# Editing a minibinder against an AMMECR1 domain protein

The surface this binder covers is built from several strands, the helices beside them and an adjoining loop. The strands offer hydrophobic side chains and an edge of backbone available for hydrogen bonding, while the loop presents proline, arginine, phenylalanine and methionine in a row. The target is an AMMECR1 domain-containing protein from unclassified Acidobacteriota, possibly a single domain of it.

The target sequence: MFQLTESDQHFLLQTARNSVRSYLAGETPRTSEPAPGVLREPRGIFVSIHKGGQLRGCIGNVHAGGPLYRSAGECAISAAVGDPRFMPLTTAELPFVEFEISVLSPIERVEHIDKIQIGLHGLLISKGSSRGLLLPQVASTYGWNCEKFLQETCIKAGLKPNDWKDGATIHCFSALVFSERQFHLSATT

The starting binder, 63 residues long: MRKLKLTDEFRENFKKLLKKKKLKAKFIKTEYGWFAEFTEETHDKIVNPFNKSFKNRDFLFAY

Co-folded model of the target and the binder:
Amino acid sequence: MFQLTESDQHFLLQTARNSVRSYLAGETPRTSEPAPGVLREPRGIFVSIHKGGQLRGCIGNVHAGGPLYRSAGECAISAAVGDPRFMPLTTAELPFVEFEISVLSPIERVEHIDKIQIGLHGLLISKGSSRGLLLPQVASTYGWNCEKFLQETCIKAGLKPNDWKDGATIHCFSALVFSERQFHLSATT
Amino acid sequence: MRKLKLTDEFRENFKKLLKKKKLKAKFIKTEYGWFAEFTEETHDKIVNPFNKSFKNRDFLFAY
Repeated sequence: MFQLTESDQHFLLQTARNSVRSYLAGETPRTSEPAPGVLREPRGIFVSIHKGGQLRGCIGNVHAGGPLYRSAGECAISAAVGDPRFMPLTTAELPFVEFEISVLSPIERVEHIDKIQIGLHGLLISKGSSRGLLLPQVASTYGWNCEKFLQETCIKAGLKPNDWKDGATIHCFSALVFSERQFHLSATT
Repeated sequence: MRKLKLTDEFRENFKKLLKKKKLKAKFIKTEYGWFAEFTEETHDKIVNPFNKSFKNRDFLFAY
């Protein structure tokens, strides 16, 4: 089972925030290279930014790429300034946002929907070139059952709500989710 | 082609971003809201060109 210590989680959250701060300041983001270990493992990752309890950006990749500590900083910058759903984050906003990181297990094809566990699994649904993803915490937050979760993921992908029954491919994954609120990290600047 | 669900609030900002970057997307209204549809090339230019960790360019707009 993939695990990160609280120290590892804290390090990744700080890396995310510091990378965004440096980028917005026009500086080259510097990422301290951790000792050999889990922070160097390639994993799928999403960085979410919230402001006042509302989503402010969320970008990531379900497939493993480079080492986790580097990916956290890169995805944080993308979530802050590369998410076209939102205006680019400003330096003045940094004290008022909360970073959240989701580190993903390898994705798995779902053959039977009764395998999907609300509160554990996120979904990736695709049909043709249409793709949509919802993280595990989304379904829990809204109190969705499995069918609603599937329908909402289809809508996210630009599909009809019931396309999961008709030619769509369903993948699931689990995520280790942690945020600055969990560690009472104060935004400084 | 990628599809991105947009809130009404930010659809106009995305149009401005596309114009500024000289990029193209199709905007589609459905009963489930507005979507932008764009190429994989356009997607890569919108996300973060500094993100070198992911070779498959499979970035997703999540939540």

Every structure here is computed, and every change in binding is a prediction, not a measurement.

In the starting model, the binder's C-terminal tail pairs with the backbone of target Cys58 and Gly60. The binder's first helix covers the target loop from Pro84 to Met87, and binder Lys5 and Tyr32 meet target Ile155. Each mutant is made from, and compared with, the best design so far, called the reference.

## 1. Met1 to Ser

Changing binder Met1 to Ser leaves predicted binding essentially unchanged. The N-terminal methionine only grazes target Ser129, and serine does the same, so there seems little to gain or lose. At the other end of the binder, Tyr63 loses contact with target Leu135 at no evident cost. The starting design remains the reference.

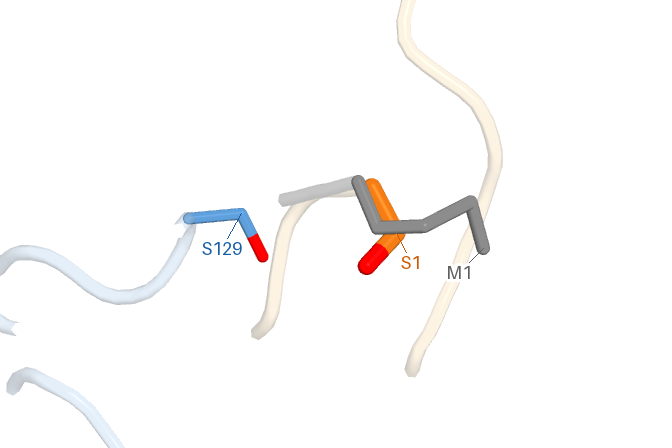
Met1 to Ser beside target Ser129, with the old side chain in gray, the new one in orange and the target in blue. In every panel, a dashed line is a polar contact in that particular model; the text counts only contacts that most of the models share.

## 2. Tyr32 to Asn and Asn48 to Asp

With Tyr32 changed to Asn and Asn48 to Asp, the mutant is far less likely to bind, by the model. In the reference, Tyr32 reaches from a binder loop onto target Ile155 and Pro161, while Asn48, in another loop, only brushes target Ser78. The mutant cannot be placed reliably on the target, so its contacts are unknown. Removing an aromatic ring from a hydrophobic patch is a plausible cause, but the added negative charge could also contribute. Neither edit is kept.

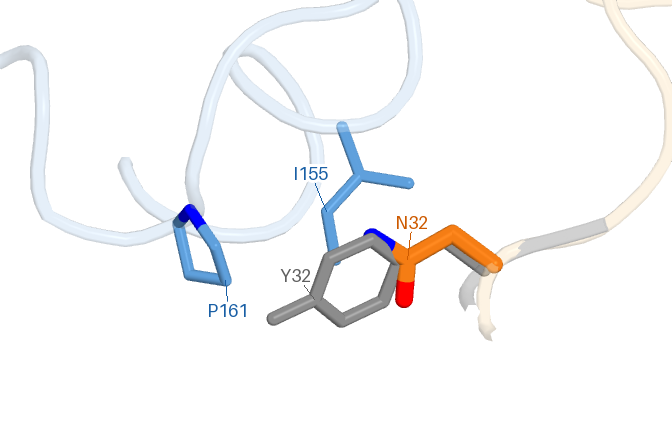
Tyr32 to Asn near target Ile155 and Pro161, with the mutant superimposed on the earlier design's pose.

## 3. Asn13 to Val

The Asn13 to Val mutant is far inferior by the score. Asn13 lies in the binder's first helix against target Met87, and with valine there the model finds no dependable binding arrangement. Valine lacks the amide's hydrogen-bonding groups, and its branch close to the backbone suits helices rather poorly. Either might matter, but the Met87 contact alone does not explain so large a loss. Asn13 stays.

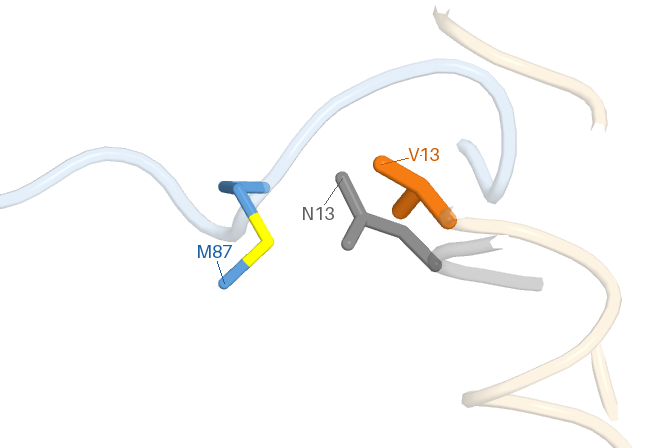
Asn13 to Val, shown with target Met87.

## 4. Leu60 to Phe and Ala62 to Gly

The mutant combining Leu60 to Phe with Ala62 to Gly is predicted to bind much more tightly. Both positions are in the binder's tail. Leu60 rests on target Phe46 and Leu133, and its backbone pairs with target Gly60. Phenylalanine preserves all of this and extends to target Val62, Leu124 and Arg131, apparently filling a largely hydrophobic site more completely.

At binder position 62, removing the methyl group gives up packing against target Phe46 and Leu135. The backbone stays paired with target Cys58 and trades a hydrogen bond to target Arg85 for one to the backbone of target Leu135. Glycine may let the tail settle differently or leave room for the new ring, although the effects of the two edits cannot be separated. Both are carried forward in the new reference.

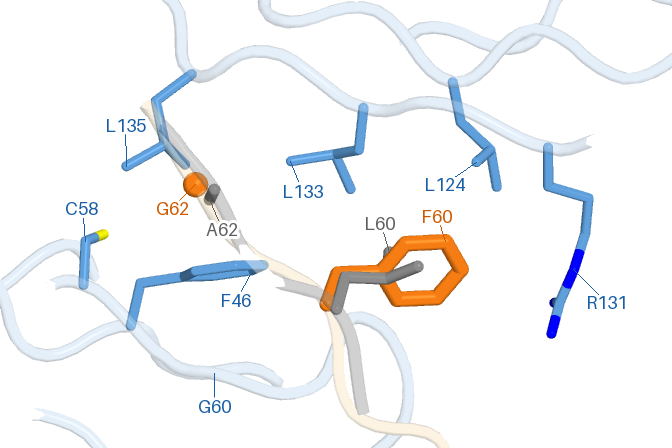
Leu60 to Phe and Ala62 to Gly among target Phe46, Cys58, Gly60, Leu124, Arg131, Leu133 and Leu135.

## 5. Phe10 to Gln

Predicted binding is improved when Phe10 changes to Gln. From the binder's first helix, phenylalanine spreads across target Pro84, Arg85 and Phe86, whereas glutamine lies against Arg85 alone. Binder Phe61 also loses contact with that arginine, but binder Asn13 gains a hydrogen bond to its backbone. A slimmer, polar side chain may let the helix sit better on this loop, despite covering less of it. This mutant becomes the reference.

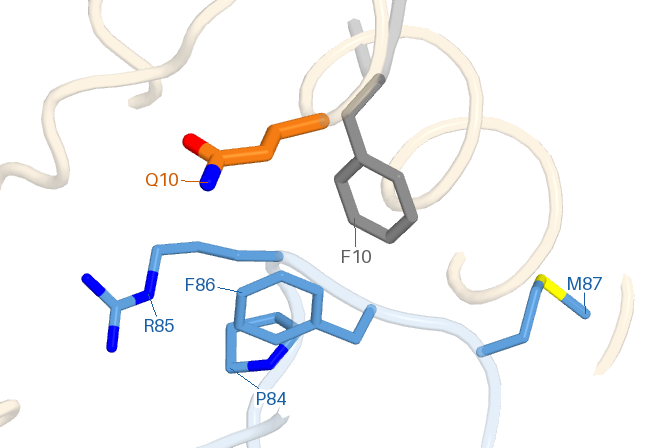
Phe10 to Gln beside target Pro84, Arg85, Phe86 and Met87.

## 6. Phe59 to Tyr

The Phe59 to Tyr mutant is about equal to the reference by the score. This tail residue lies against target Ile59 and Asn61, and tyrosine keeps those contacts while reaching target Cys75. The ring common to both side chains probably supplies whatever packing is useful here. The edit is not kept.

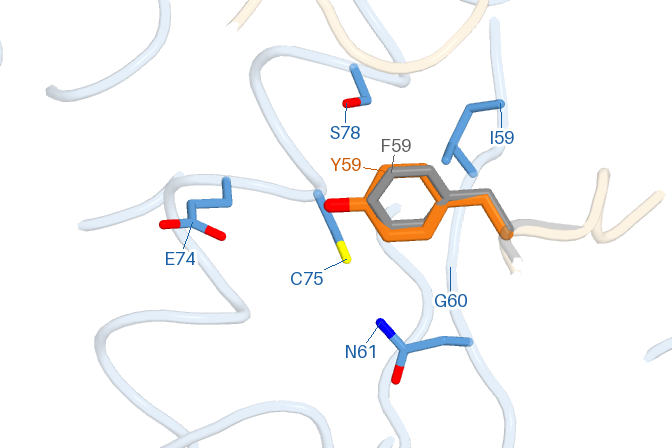
Phe59 to Tyr with target Ile59, Gly60, Asn61, Glu74, Cys75 and Ser78.

## 7. Phe61 to Gly

Changing Phe61 to Gly makes little difference to predicted binding. The binder's tail loses a ring that touches target Ile59, Asp83 and Pro84, and binder Gly62 no longer pairs with target Cys58. The backbone hydrogen bond from position 61 to target Lys156 survives. The contacts do not explain why so much can go at so little cost. The reference keeps Phe61.

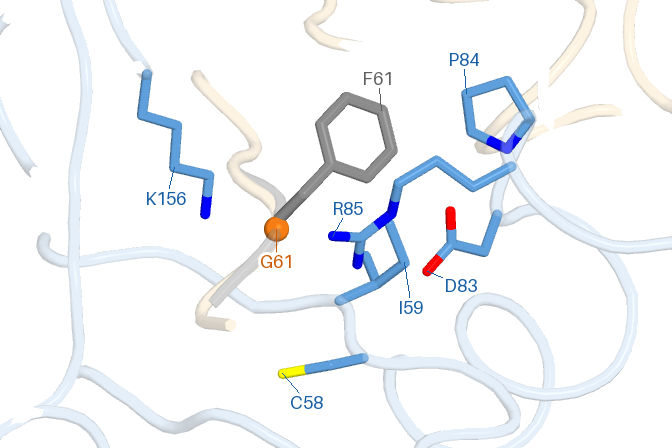
Phe61 to Gly among target Cys58, Ile59, Asp83, Pro84, Arg85 and Lys156.

## 8. Leu17 to Ile

With Leu17 changed to Ile, the binder is predicted to bind more tightly. Leucine, in the first helix, contacts target Pro84, and isoleucine reaches both Pro84 and Met87. The two side chains have the same size and similar hydrophobicity, so the gain probably comes from shape, with the shifted branch fitting the target loop better. Ile17 is carried forward in the new reference.

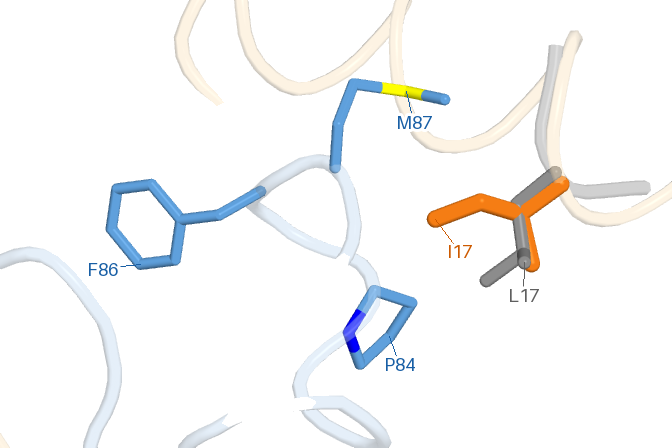
Leu17 to Ile beside target Pro84, Phe86 and Met87.

## 9. Phe50 to Leu

The Phe50 to Leu mutant is about as likely to bind as the reference, by the model. In the loop after the binder's second helix, phenylalanine leans on target Glu74 and Ile77. Leucine retains Ile77 and meets target Tyr23, which binder Pro49 releases, while the backbone of binder Asp58 gains a hydrogen bond to target Asn61. This looks like an even exchange on a surface that accepts either hydrophobic residue. Phe50 stays.

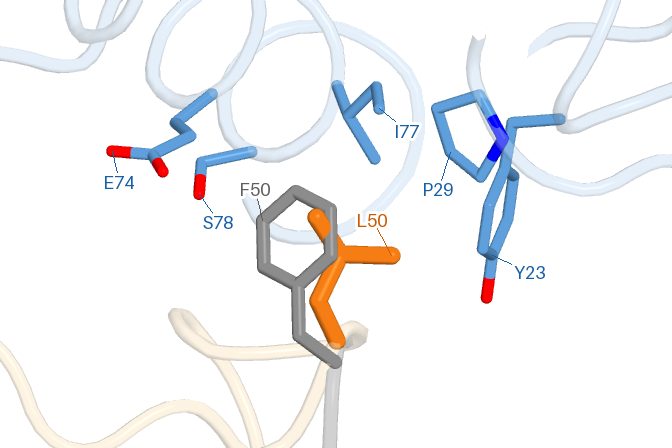
Phe50 to Leu with target Tyr23, Pro29, Glu74, Ile77 and Ser78.

## 10. Leu4 to Tyr

Changing Leu4 to Tyr greatly reduces predicted binding. Leucine projects from the binder's first strand onto target Arg85, but tyrosine finds no lasting contact with the target. Binder Val47 also leaves target Ile59, and binder Gly62 loses its pairing with target Cys58, though that pairing goes without penalty in mutant 7. The larger, more rigid side chain may not fit where leucine does, and could disturb how the binder sits. The edit is dropped.

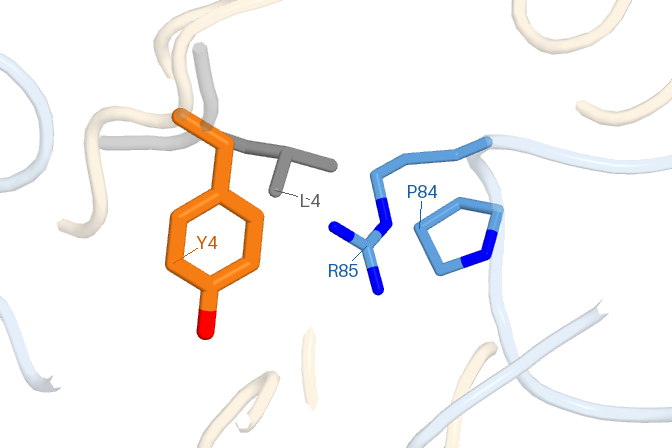
Leu4 to Tyr near target Pro84 and Arg85.

## 11. Lys3 to Arg and Val47 to Thr

Together, Lys3 to Arg and Val47 to Thr leave predicted binding about where it is. Lys3, in the binder's first strand, hydrogen bonds to target Ser130, whereas arginine merely skims target Lys156, Ala157 and Gly158. In the second helix, threonine closely mimics valine's shape, keeping the contact with target Ile59 and the backbone hydrogen bond to target Ser78. The Ser130 bond seems dispensable, unless the edits offset each other. Neither is kept.

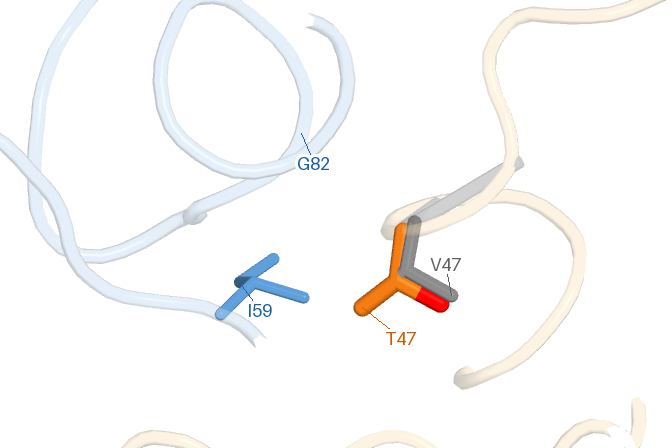
Val47 to Thr beside target Ile59 and Gly82.

## 12. Arg2 to Ala and Phe59 to Tyr

Pairing Arg2 to Ala with Phe59 to Tyr gives a mutant comparable to the reference by the score. Arg2, in the binder's first strand, holds a positive charge close to target Arg131, and alanine removes it without making a stable contact of its own. Tyr59 keeps the ring's present contacts with target Ile59 and Gly60 and adds target Asn61 and Cys75.

Meanwhile, binder Val47, Phe50 and Phe61 lose touch with target Ile59, Glu74 and Asp83, respectively. Any relief of charge repulsion appears small or cancelled out, and the reference stands.

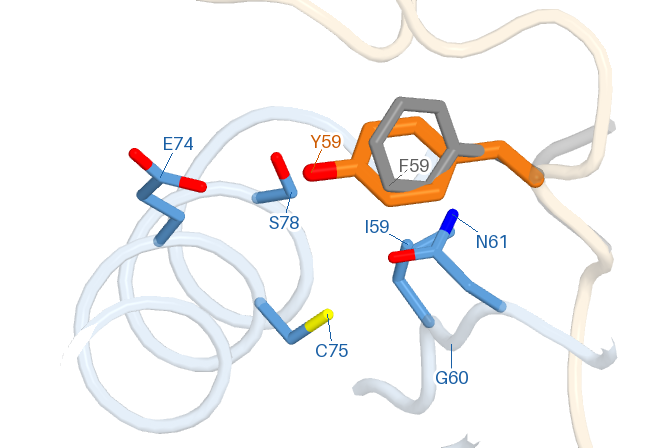
Phe59 to Tyr in the double mutant, with target Ile59, Gly60, Asn61, Glu74, Cys75 and Ser78.

## 13. Phe59 to Tyr

Made alone in the reference that now carries Ile17, Phe59 to Tyr again leaves predicted binding unchanged. Tyrosine adds target Asn61 and Cys75 to the ring's contacts. Binder Phe50 exchanges target Glu74 for Tyr23, and the backbone of binder Tyr63 loses its hydrogen bonds to target Arg85 and Lys156. Taken with mutants 6 and 12, this suggests that the hydroxyl brings no net benefit. Phe59 stays.

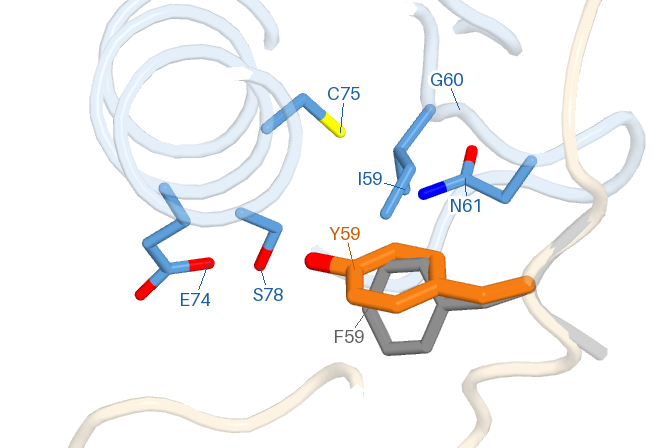
Phe59 to Tyr as a single edit, near target Ile59, Gly60, Asn61 and Cys75.

## 14. Arg2 to Tyr

The Arg2 to Tyr mutant is predicted to bind about as tightly as the reference. The neutral ring removes the like charge beside target Arg131 but makes only glancing contact with it. Binder Val47 and Phe61 come away from target Ile59 and Asp83, and binder Tyr63 loses its backbone bond to target Arg85. Once more, removing the apparent repulsion brings no net gain, and the edit is set aside.

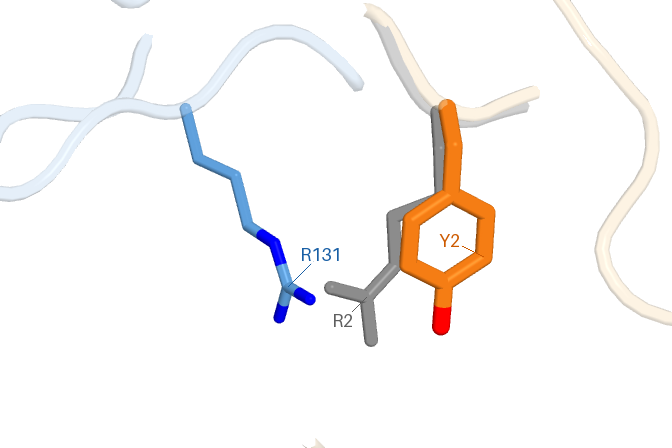
Arg2 to Tyr beside target Arg131.

## 15. Lys52 to His

Predicted binding is much the same after Lys52 changes to His. In the reference this binder loop residue only just reaches target Glu74, and histidine makes no persistent contact, so the position appears peripheral. The backbone of binder Pro49 gains a hydrogen bond to target Tyr23, while that of binder Tyr63 loses its bonds to target Arg85 and Lys156. Lys52 is retained.

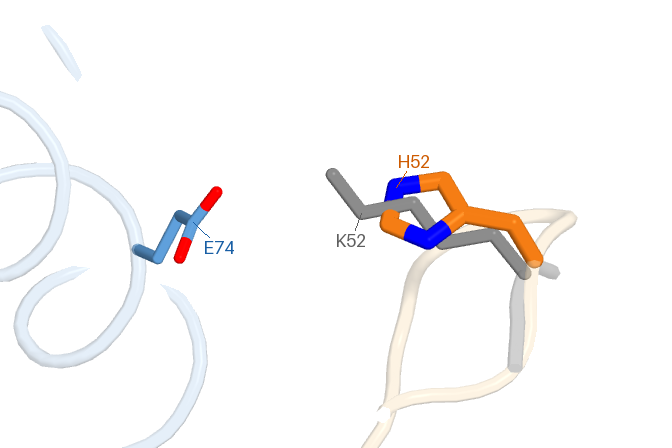
Lys52 to His, shown with target Glu74.

## 16. Phe54 to Val

By the model, changing Phe54 to Val makes the binder neither more nor less likely to bind. In the starting design this loop residue lies against target Asn61, Gly65, Ser71 and Cys75, but in the current reference it only brushes target Glu74, as does valine. A ring so little engaged presumably has little to lose. Binder Val47 slips off target Ile59 without evident penalty, and the reference is unchanged.

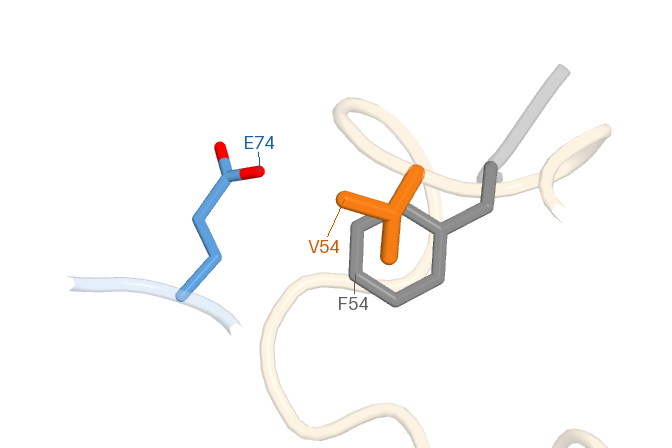
Phe54 to Val near target Glu74.

## 17. Arg2 to Asp

The Arg2 to Asp mutant is predicted to bind more weakly. Reversing the charge could in principle turn repulsion from target Arg131 into attraction, but the short aspartate hardly reaches it and forms no salt bridge. Binder Tyr63 loses its backbone bonds to target Arg85 and Lys156, yet it does so harmlessly in mutants 13 and 15. Since alanine and tyrosine are tolerated here, the cause may be particular to aspartate, perhaps its poor fit to a strand, but the contacts do not settle it. Arg2 stays.

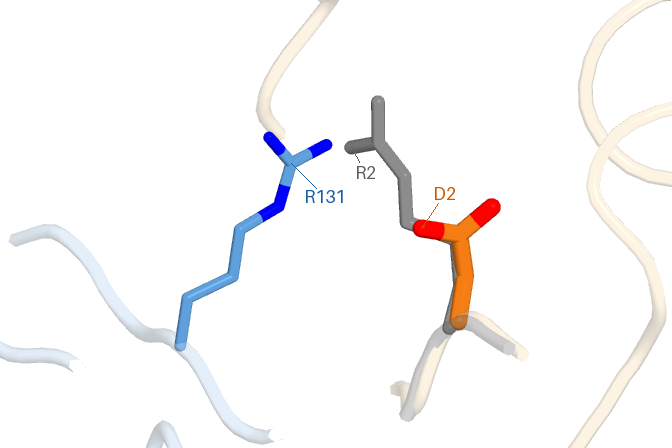
Arg2 to Asp beside target Arg131.

## The resulting design and what the target wants

The best design is mutant 8, which carries Phe10 to Gln, Leu17 to Ile, Leu60 to Phe and Ala62 to Gly. It is predicted to bind much more tightly than the starting design, and its interface is modelled with confidence.

Its sequence: MRKLKLTDEQRENFKKILKKKKLKAKFIKTEYGWFAEFTEETHDKIVNPFNKSFKNRDFFFGY

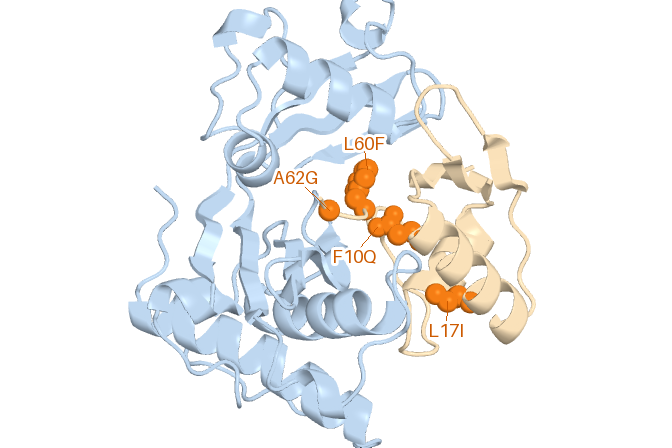
The whole final complex, with the target in pale blue, the binder in pale orange and the side chains that differ from the start as orange spheres.

The predictions favor a binder whose tail pairs with the backbone of target Cys58 and Gly60. The largest gain comes from phenylalanine at binder position 60 together with glycine at 62, placing a ring among target Phe46, Val62, Leu124, Arg131 and Leu133. Binder Tyr63 nestles against target His50, Leu55, Cys58, Leu135 and Val138 and hydrogen bonds to target Glu100, although no edit tests its importance.

Over the target loop from Pro84 to Met87, fit appears to matter more than bulk. The model favors glutamine at binder position 10, isoleucine at 17, leucine at 4 and asparagine at 13, where it can hydrogen bond to the backbone of target Arg85. Binder Tyr32, against target Ile155 and Pro161, is probably worth preserving, though the evidence comes from a double edit.

The predictions argue against tyrosine at binder position 4, valine at 13, asparagine at 32 combined with aspartate at 48 and, less severely, aspartate at 2. Binder positions 1, 3, 47, 50, 52, 54, 59 and 61 accept the replacements tried with little change in predicted binding, so an added contact at one of them is not in itself a reason to expect a tighter binder.